# Mutating a minibinder against a Phytophthora protein phosphatase

The target is a protein phosphatase from Phytophthora.

Target sequence: MGEQFELNIQEGDVIVLGTDGLFDNLFPKQITSLLDTVLPSSSELDQHSMEKVASCIAHTAHKAAKGTKTKTPFALAAQEAGYEYLGGKMDDITVITSLVTATEK

Starting binder: RRLELIQSQVNELGVRLYADGNTLIIDAFPEEPITITVLIFDRRKKGTKLRKPVRLEVKAINQ

Folding the sequences together gives this model.
């Protein structure tokens, strides 16, 4: 039996879904900055822009994961737990982006 | 009018996303346990603002 989750959305929202390979290596503010940098204005958003930004996010997370001194969410959490750790965490990375649009009916 | 999602790709995580009214529905039935996080960004105003992060632990479906 599957599980179902519900979240509120509005027209124009951009949704980023990812696995721990993403969120262990990039902070949400870094993802925000990538969206601001990569995506065009709201009127020009389409599937291509979603594909492009998803790829950019995944690539950036992968580079952070390979880093040995990179400040990452994983390293910060480990340090808060009392461990000496720097750099990223290699893991499978999946990033899906979605645009919330409206249709006329 | 209705809300719909335009997605970067069809994912293979056993997770399906779609809109129902003003609600994002996430149906999860993966073959292996996974943890996903969903971030929702508001871009209606100048800049991009994170509204709400949600971390979901999804259990595998027995088959």
């Amino acid at each position: 039996m599957g599980e179902q989750f519900e979240l509120n959305i509005q027209e124009g929202d951009v949704i980023v879904l990812g696995t721990d390979g993403l969120f262990d290596n990039l902070f949400p503010k870094q993802i925000t900055s990538l969206l601001d940098t990569v995506l065009p204005s709201s009127s020009e958003l389409d599937q291509h822009s979603m594909e492009k930004v998803a790829s950019c996010i995944a690539h950036t997370a992968h580079k952070a994961a390979k880093g040995t001194k990179t400040k990452t969410p994983f390293a910060l959490a480990a340090q808060e737990a009392g461990y000496e750790y720097l750099g990223g965490k290699m893991d499978d990375i999946t990033v899906i982006t979605s645009l919330v649009t409206a249709t006329e009916k | 009018r209705r809300l719909e999602l335009i997605q970067s790709q069809v994912n293979e995580l056993g997770v399906r996303l779609y809109a129902d009214g003003n609600t994002l529905i996430i149906d999860a039935f993966p073959e292996e346990p996974i943890t996903i996080t969903v971030l929702i960004f508001d871009r209606r105003k100048k800049g991009t603002k994170l509204r709400k992060p949600v971390r979901l632990e999804v259990k595998a479906i027995n088959q």

All structures and binding outcomes described here are computational predictions rather than measurements.

## Trial 1: R2→E, L13→M and K52→E

Grafting R2→E, L13→M and K52→E onto the starting binder improves its predicted grip, and this mutant becomes the baseline for comparison. In a binder loop, L13 lies against target T19 and T94, while the longer, flexible methionine also reaches hydrophobic target L17 and I96. Binder E2 keeps the backbone pairing with target T103 but loses contact with K105, and position 52 makes no lasting contact in either form. Methionine's wider packing may explain the gain, although no mutation is tested alone.

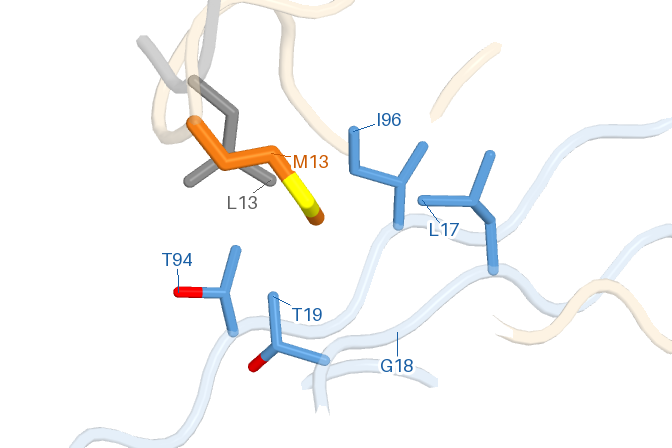
L13→M beside target L17, T19, T94 and I96, with the old side chain gray, the new one orange and target residues blue. Here and below, any dashes link polar atoms that lie close in one sampled model; some don't hold up in repeat predictions, and the text doesn't count them.

## Trial 2: Q9→H, V15→T and F41→L

The mutant with Q9→H, V15→T and F41→L looks equivalent in predicted binding, so the baseline stays. Binder H9 and T15 settle against target I96 as binder M13 loses it. At position 41, the smaller leucine retains target V14 and L35 but gives up V16, I31 and T32. The gains and losses may cancel.

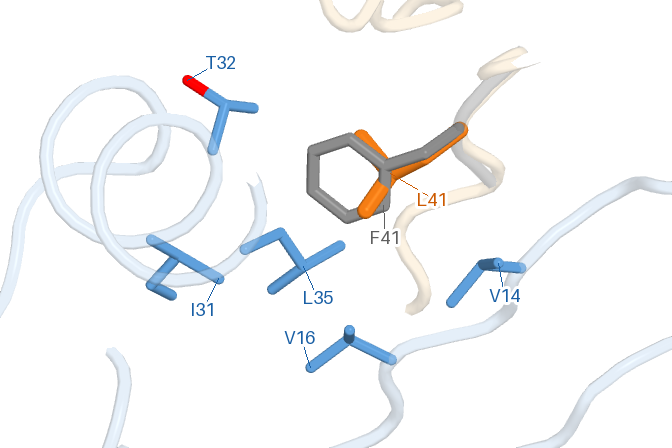
F41→L beside target V14, V16, I31, T32 and L35.

## Trial 3: R43→K

When introduced into the baseline, R43→K impairs predicted binding and is discarded. Lysine preserves the positive charge and the packing against target V14 and L39, but loses the hydrogen bond to the target P40 backbone. Arginine's longer reach and branched tip probably matter in this setting.

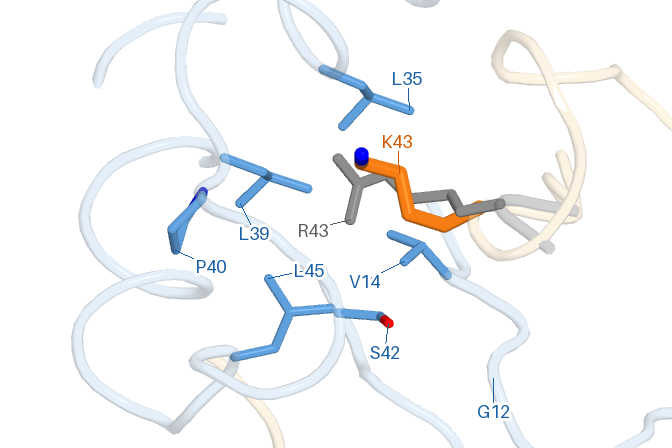
R43→K near target V14, L39 and P40.

## Trial 4: T23→V and F29→I

Carrying T23→V and F29→I, the binder is predicted to bind worse than the baseline, and neither is kept. Valine still rests against target E6 but lacks threonine's hydroxyl, which may suit that acidic neighbor better. Binder I29 meets target G2, which F29 only grazes. Elsewhere, binder M13 and I26 lose target L17, another possible cost.

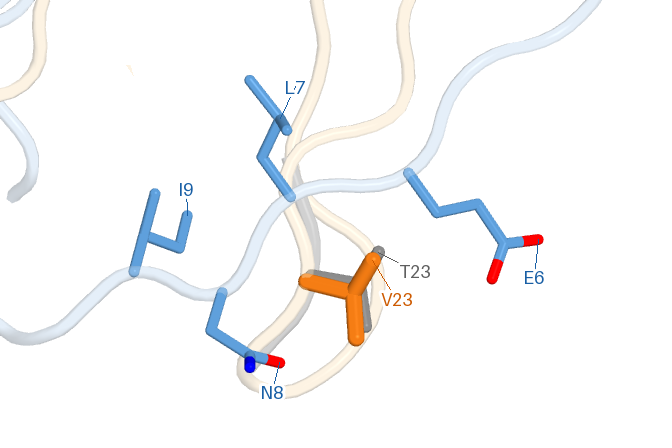
T23→V beside target E6, L7, N8 and I9.

## Trial 5: M13→R, L39→N and L56→P

Given M13→R, L39→N and L56→P, binding is expected to diminish, and the baseline stands. Binder R13 keeps only target T94 from methionine's patch. Polar N39 on the binder retains its backbone pairing and target F23 but loses P28 and I31. Proline, poorly suited to a strand, removes position 56 from target F5. Each mutation sacrifices hydrophobic packing, so any could contribute.

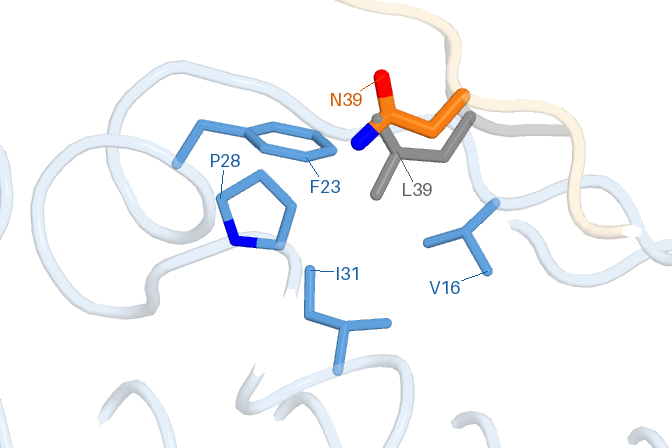
L39→N beside target V16, F23, P28 and I31.

## Trial 6: E4→Y, L24→Y and F29→I

Adding E4→Y, L24→Y and F29→I to the baseline loosens its predicted grip, and the set is dropped. Binder Y4 gains target A102, binder Y24 keeps leucine's contacts with target L7, I9 and I15, and position 29 remains marginal. These local changes do not explain the decline, though binder M13 loses target I96 and binder I26 loses target L17.

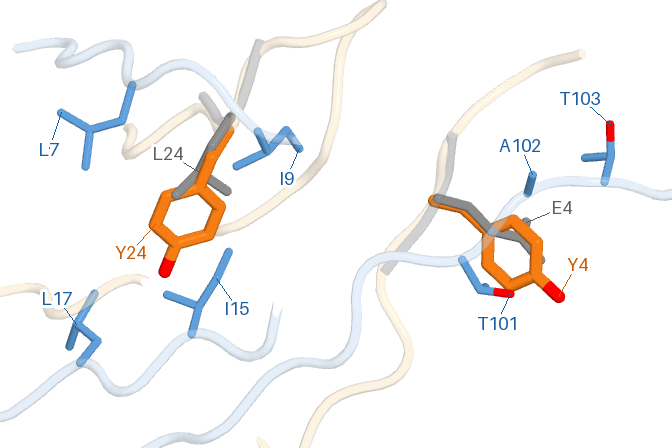
L24→Y and E4→Y with target L7, I9, I15, T101, A102 and T103.

## Trial 7: L24→F, I25→V and R51→Q

The mutant with L24→F, I25→V and R51→Q looks level with the baseline in the prediction and is not adopted. Phenylalanine extends to target L17, while the shorter valine loses target E6. Neutral glutamine forfeits arginine's salt bridge with target D13 and its hydrogen bond to the target N8 backbone. Added packing may offset these losses.

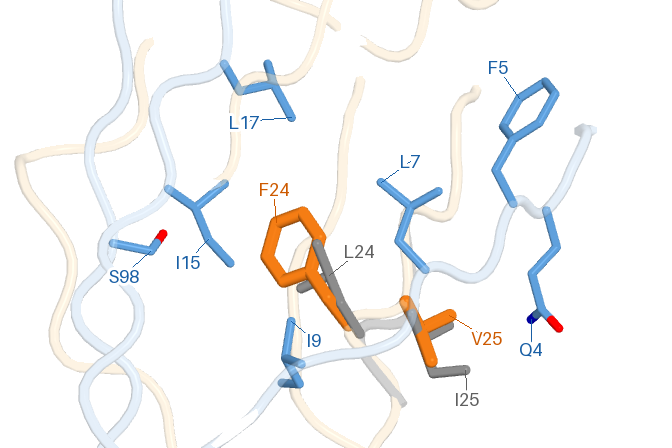
L24→F and I25→V with target Q4, L7, I9, I15 and L17.

## Trial 8: Q9→N

When introduced alone, Q9→N has no clear effect on predicted binding, and the baseline is retained. Glutamine in this binder loop only brushes target I96, and asparagine only brushes target E51, so neither amide appears to contribute much.

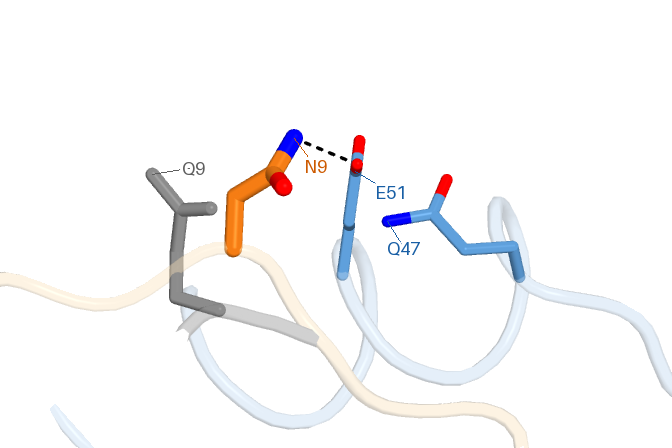
Q9→N near target Q47 and E51.

## Trial 9: L39→I and R51→Q

Carrying L39→I and R51→Q, the binder is expected to bind less well, so both are set aside. Isoleucine branches closer to the backbone than leucine, and keeps target F23 and P28 while losing I31. Binder Q51 again lacks the bonds to target D13 and N8. R51→Q also appears in the neutral trial 7, so either isoleucine is costly or the lost bonds now go uncompensated, or perhaps both.

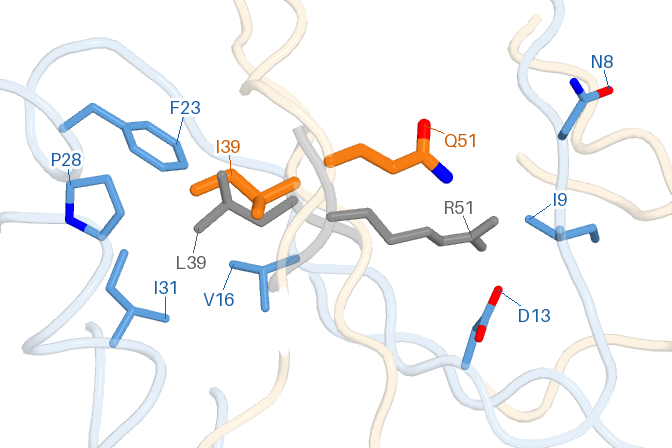
L39→I and R51→Q with target N8, D13, F23, P28 and I31.

## Trial 10: L3→P

Given L3→P, weaker binding is expected, and leucine stays. Binder L3 nestles among target I9, Q10, E11, V100 and A102, whereas proline merely skims V100, T101 and A102. Its compact ring probably cannot fill this site, and its missing backbone NH is a liability in a strand.

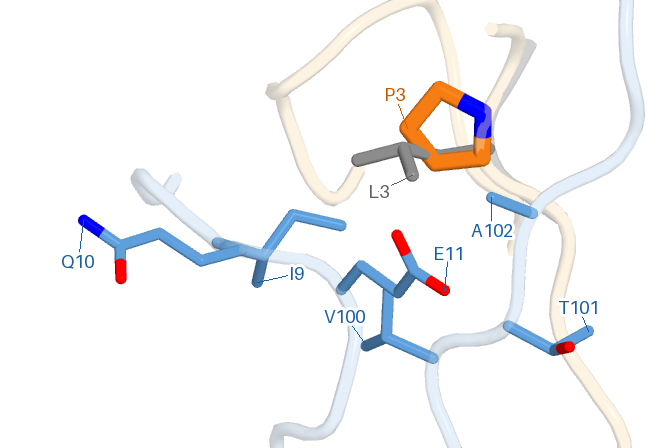
L3→P among target I9, Q10, E11, V100 and A102.

## Trial 11: Q7→N

Grafting Q7→N onto the baseline leaves its predicted grip essentially unchanged, and glutamine is retained. A hydrogen bond from the binder backbone to target Q47 gives way to one between asparagine and target S98, plausibly an even exchange.

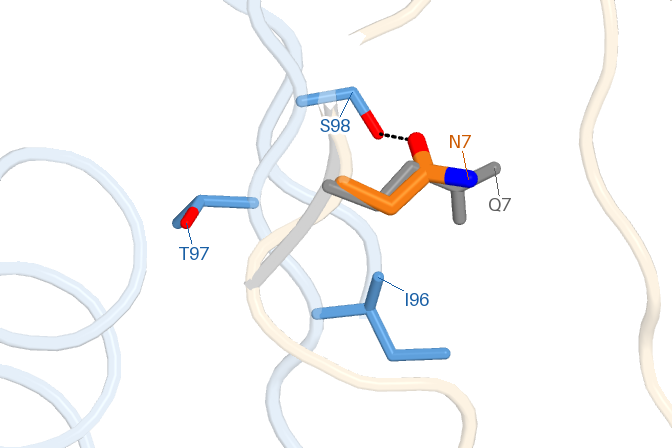
Q7→N beside target I96, T97 and S98.

## Trial 12: T48→W

The T48→W mutant looks like an improvement in predicted binding and becomes the baseline. Threonine touches target T32 and L35 and hydrogen-bonds to D36. Tryptophan gives up target T32 and the side-chain bond, but keeps the backbone bond to D36 and spreads across target V14, L35, L39 and L45. Covering this hydrophobic patch with a large ring probably outweighs the losses, which include binder R43's contacts with target L39 and P40.

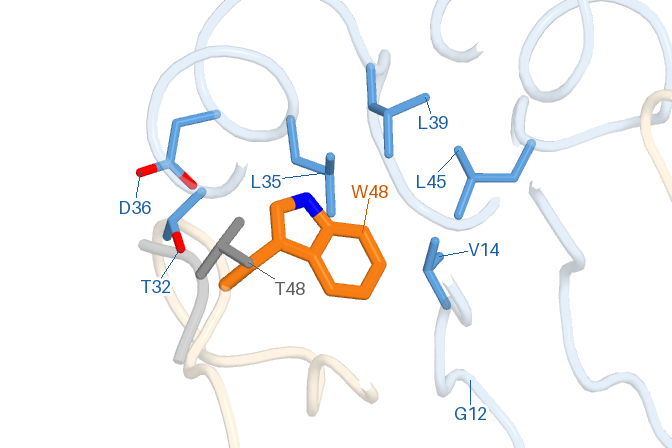
T48→W among target V14, T32, L35, D36, L39 and L45.

## Trial 13: L24→Y and P53→Q

When introduced together, L24→Y and P53→Q improve predicted binding, and both enter the baseline. Tyrosine contacts target L7, I9 and I15, just as leucine does, and glutamine only grazes target P28. Elsewhere, binder Q7 and Q9 gain hydrogen bonds to target S98 and E51, respectively. Removing proline may relax the binder's strand, but the cause is unresolved, and L24→Y also belongs to the unfavorable set in trial 6.

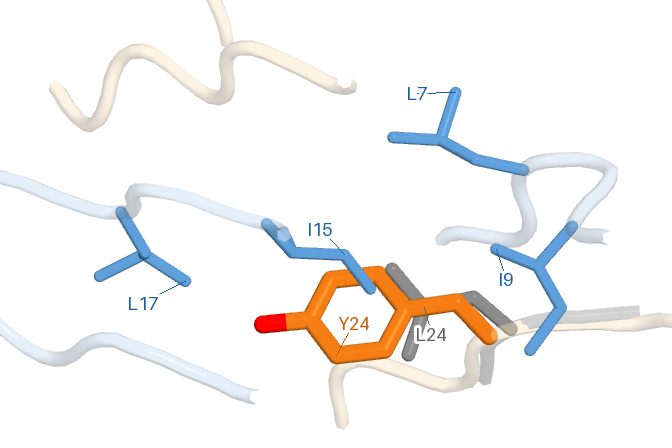
L24→Y beside target L7, I9, I15 and L17.

## Trial 14: I36→T

Carrying I36→T, the binder is modelled as binding worse than the baseline, so isoleucine remains. Threonine trades packing against target L17 for a hydrogen bond to the target G18 backbone. The polar bond apparently does not repay the lost hydrophobic contact.

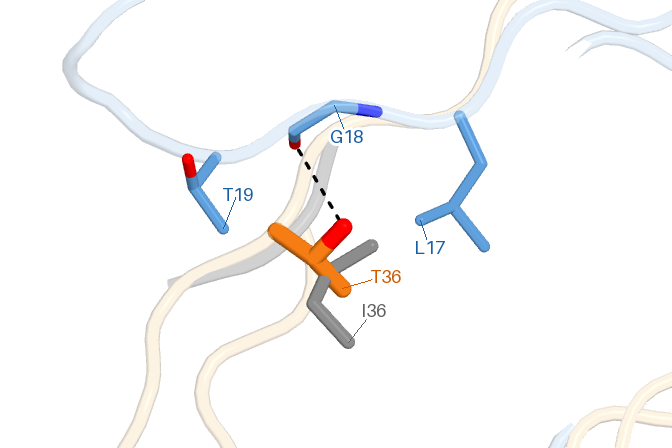
I36→T beside target L17, G18 and T19.

## Trial 15: A19→F

Given A19→F, binding is expected to fall sharply, and the mutation is rejected. Alanine scarcely reaches target I9. Phenylalanine presses against it, while binder L3 loses target I9 and Q10. The bulky ring may crowd an already occupied site, disturbing more packing than it adds.

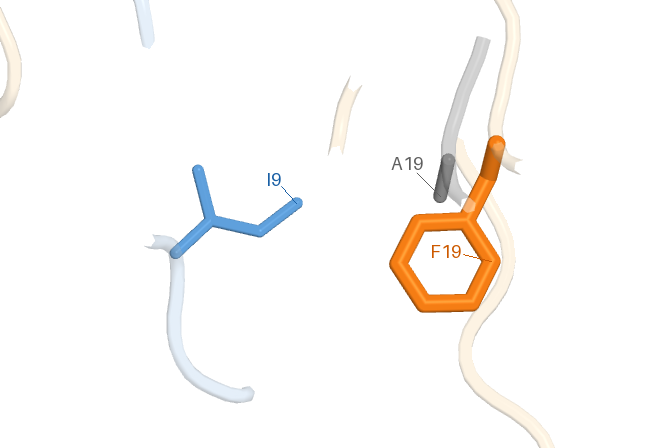
A19→F beside target I9.

## Trial 16: I25→V and V54→R

Adding I25→V and V54→R leaves the predicted grip about the same, and the baseline holds. Binder V25 again keeps target Q4 and loses E6. Binder R54 preserves valine's contact with target L7, presumably through the nonpolar stem of its side chain.

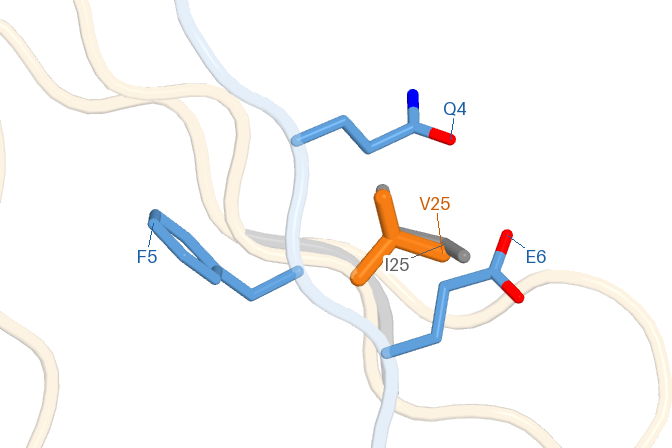
I25→V beside target Q4, F5 and E6.

## Trial 17: I6→A

The I6→A mutant looks neutral for predicted binding and is not carried forward. Alanine loses packing against target L99 and T101 but keeps contact with Q47 and the backbone pairing with L99. The backbone seems to matter more here than side-chain size.

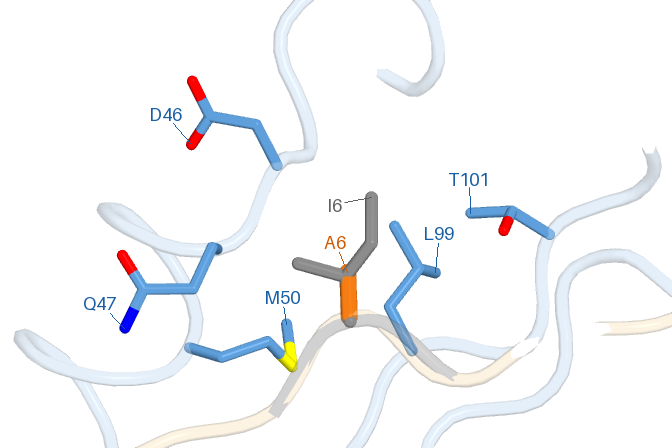
I6→A near target Q47, L99 and T101.

## The resulting design

The best design is the baseline from trial 13, carrying R2→E, L13→M, L24→Y, T48→W, K52→E and P53→Q. It is predicted to bind far better than the starting binder, and its interface is modelled with confidence.

Final binder: RELELIQSQVNEMGVRLYADGNTYIIDAFPEEPITITVLIFDRRKKGWKLREQVRLEVKAINQ

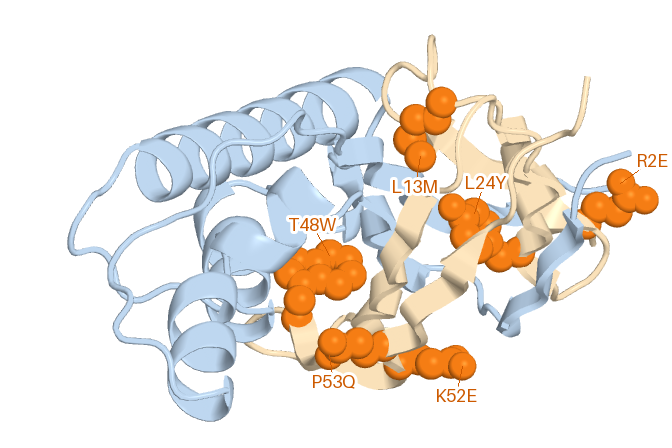
The final complex, with the target pale blue, the binder pale orange and side chains that differ from the start as orange spheres.

## What the target wants from a binder

The predictions favor a binder whose strands pair with the target's backbone. Binder positions 2–8 run along target T97–T103, positions 22–28 along target E3–I9, and positions 37–41 along target V14–G18.

On this framework, they favor hydrophobic side chains fitted to each site. The clearest cases are binder W48 over target V14, L35, L39 and L45, binder L3 between target I9 and V100, and binder I36 against target L17. Combined mutations give weaker support to binder M13 near target L17 and T94, binder L39 reaching target I31, and binder R51 pairing with target D13. Arginine is preferred to lysine at binder position 43, at least alongside T48, while positions 6, 7 and 9 tolerate the smaller residues tried.

The predictions argue against proline at binder position 3, a small polar residue at 36 and, most strongly, a bulky ring at 19, where a new contact comes at the expense of existing packing.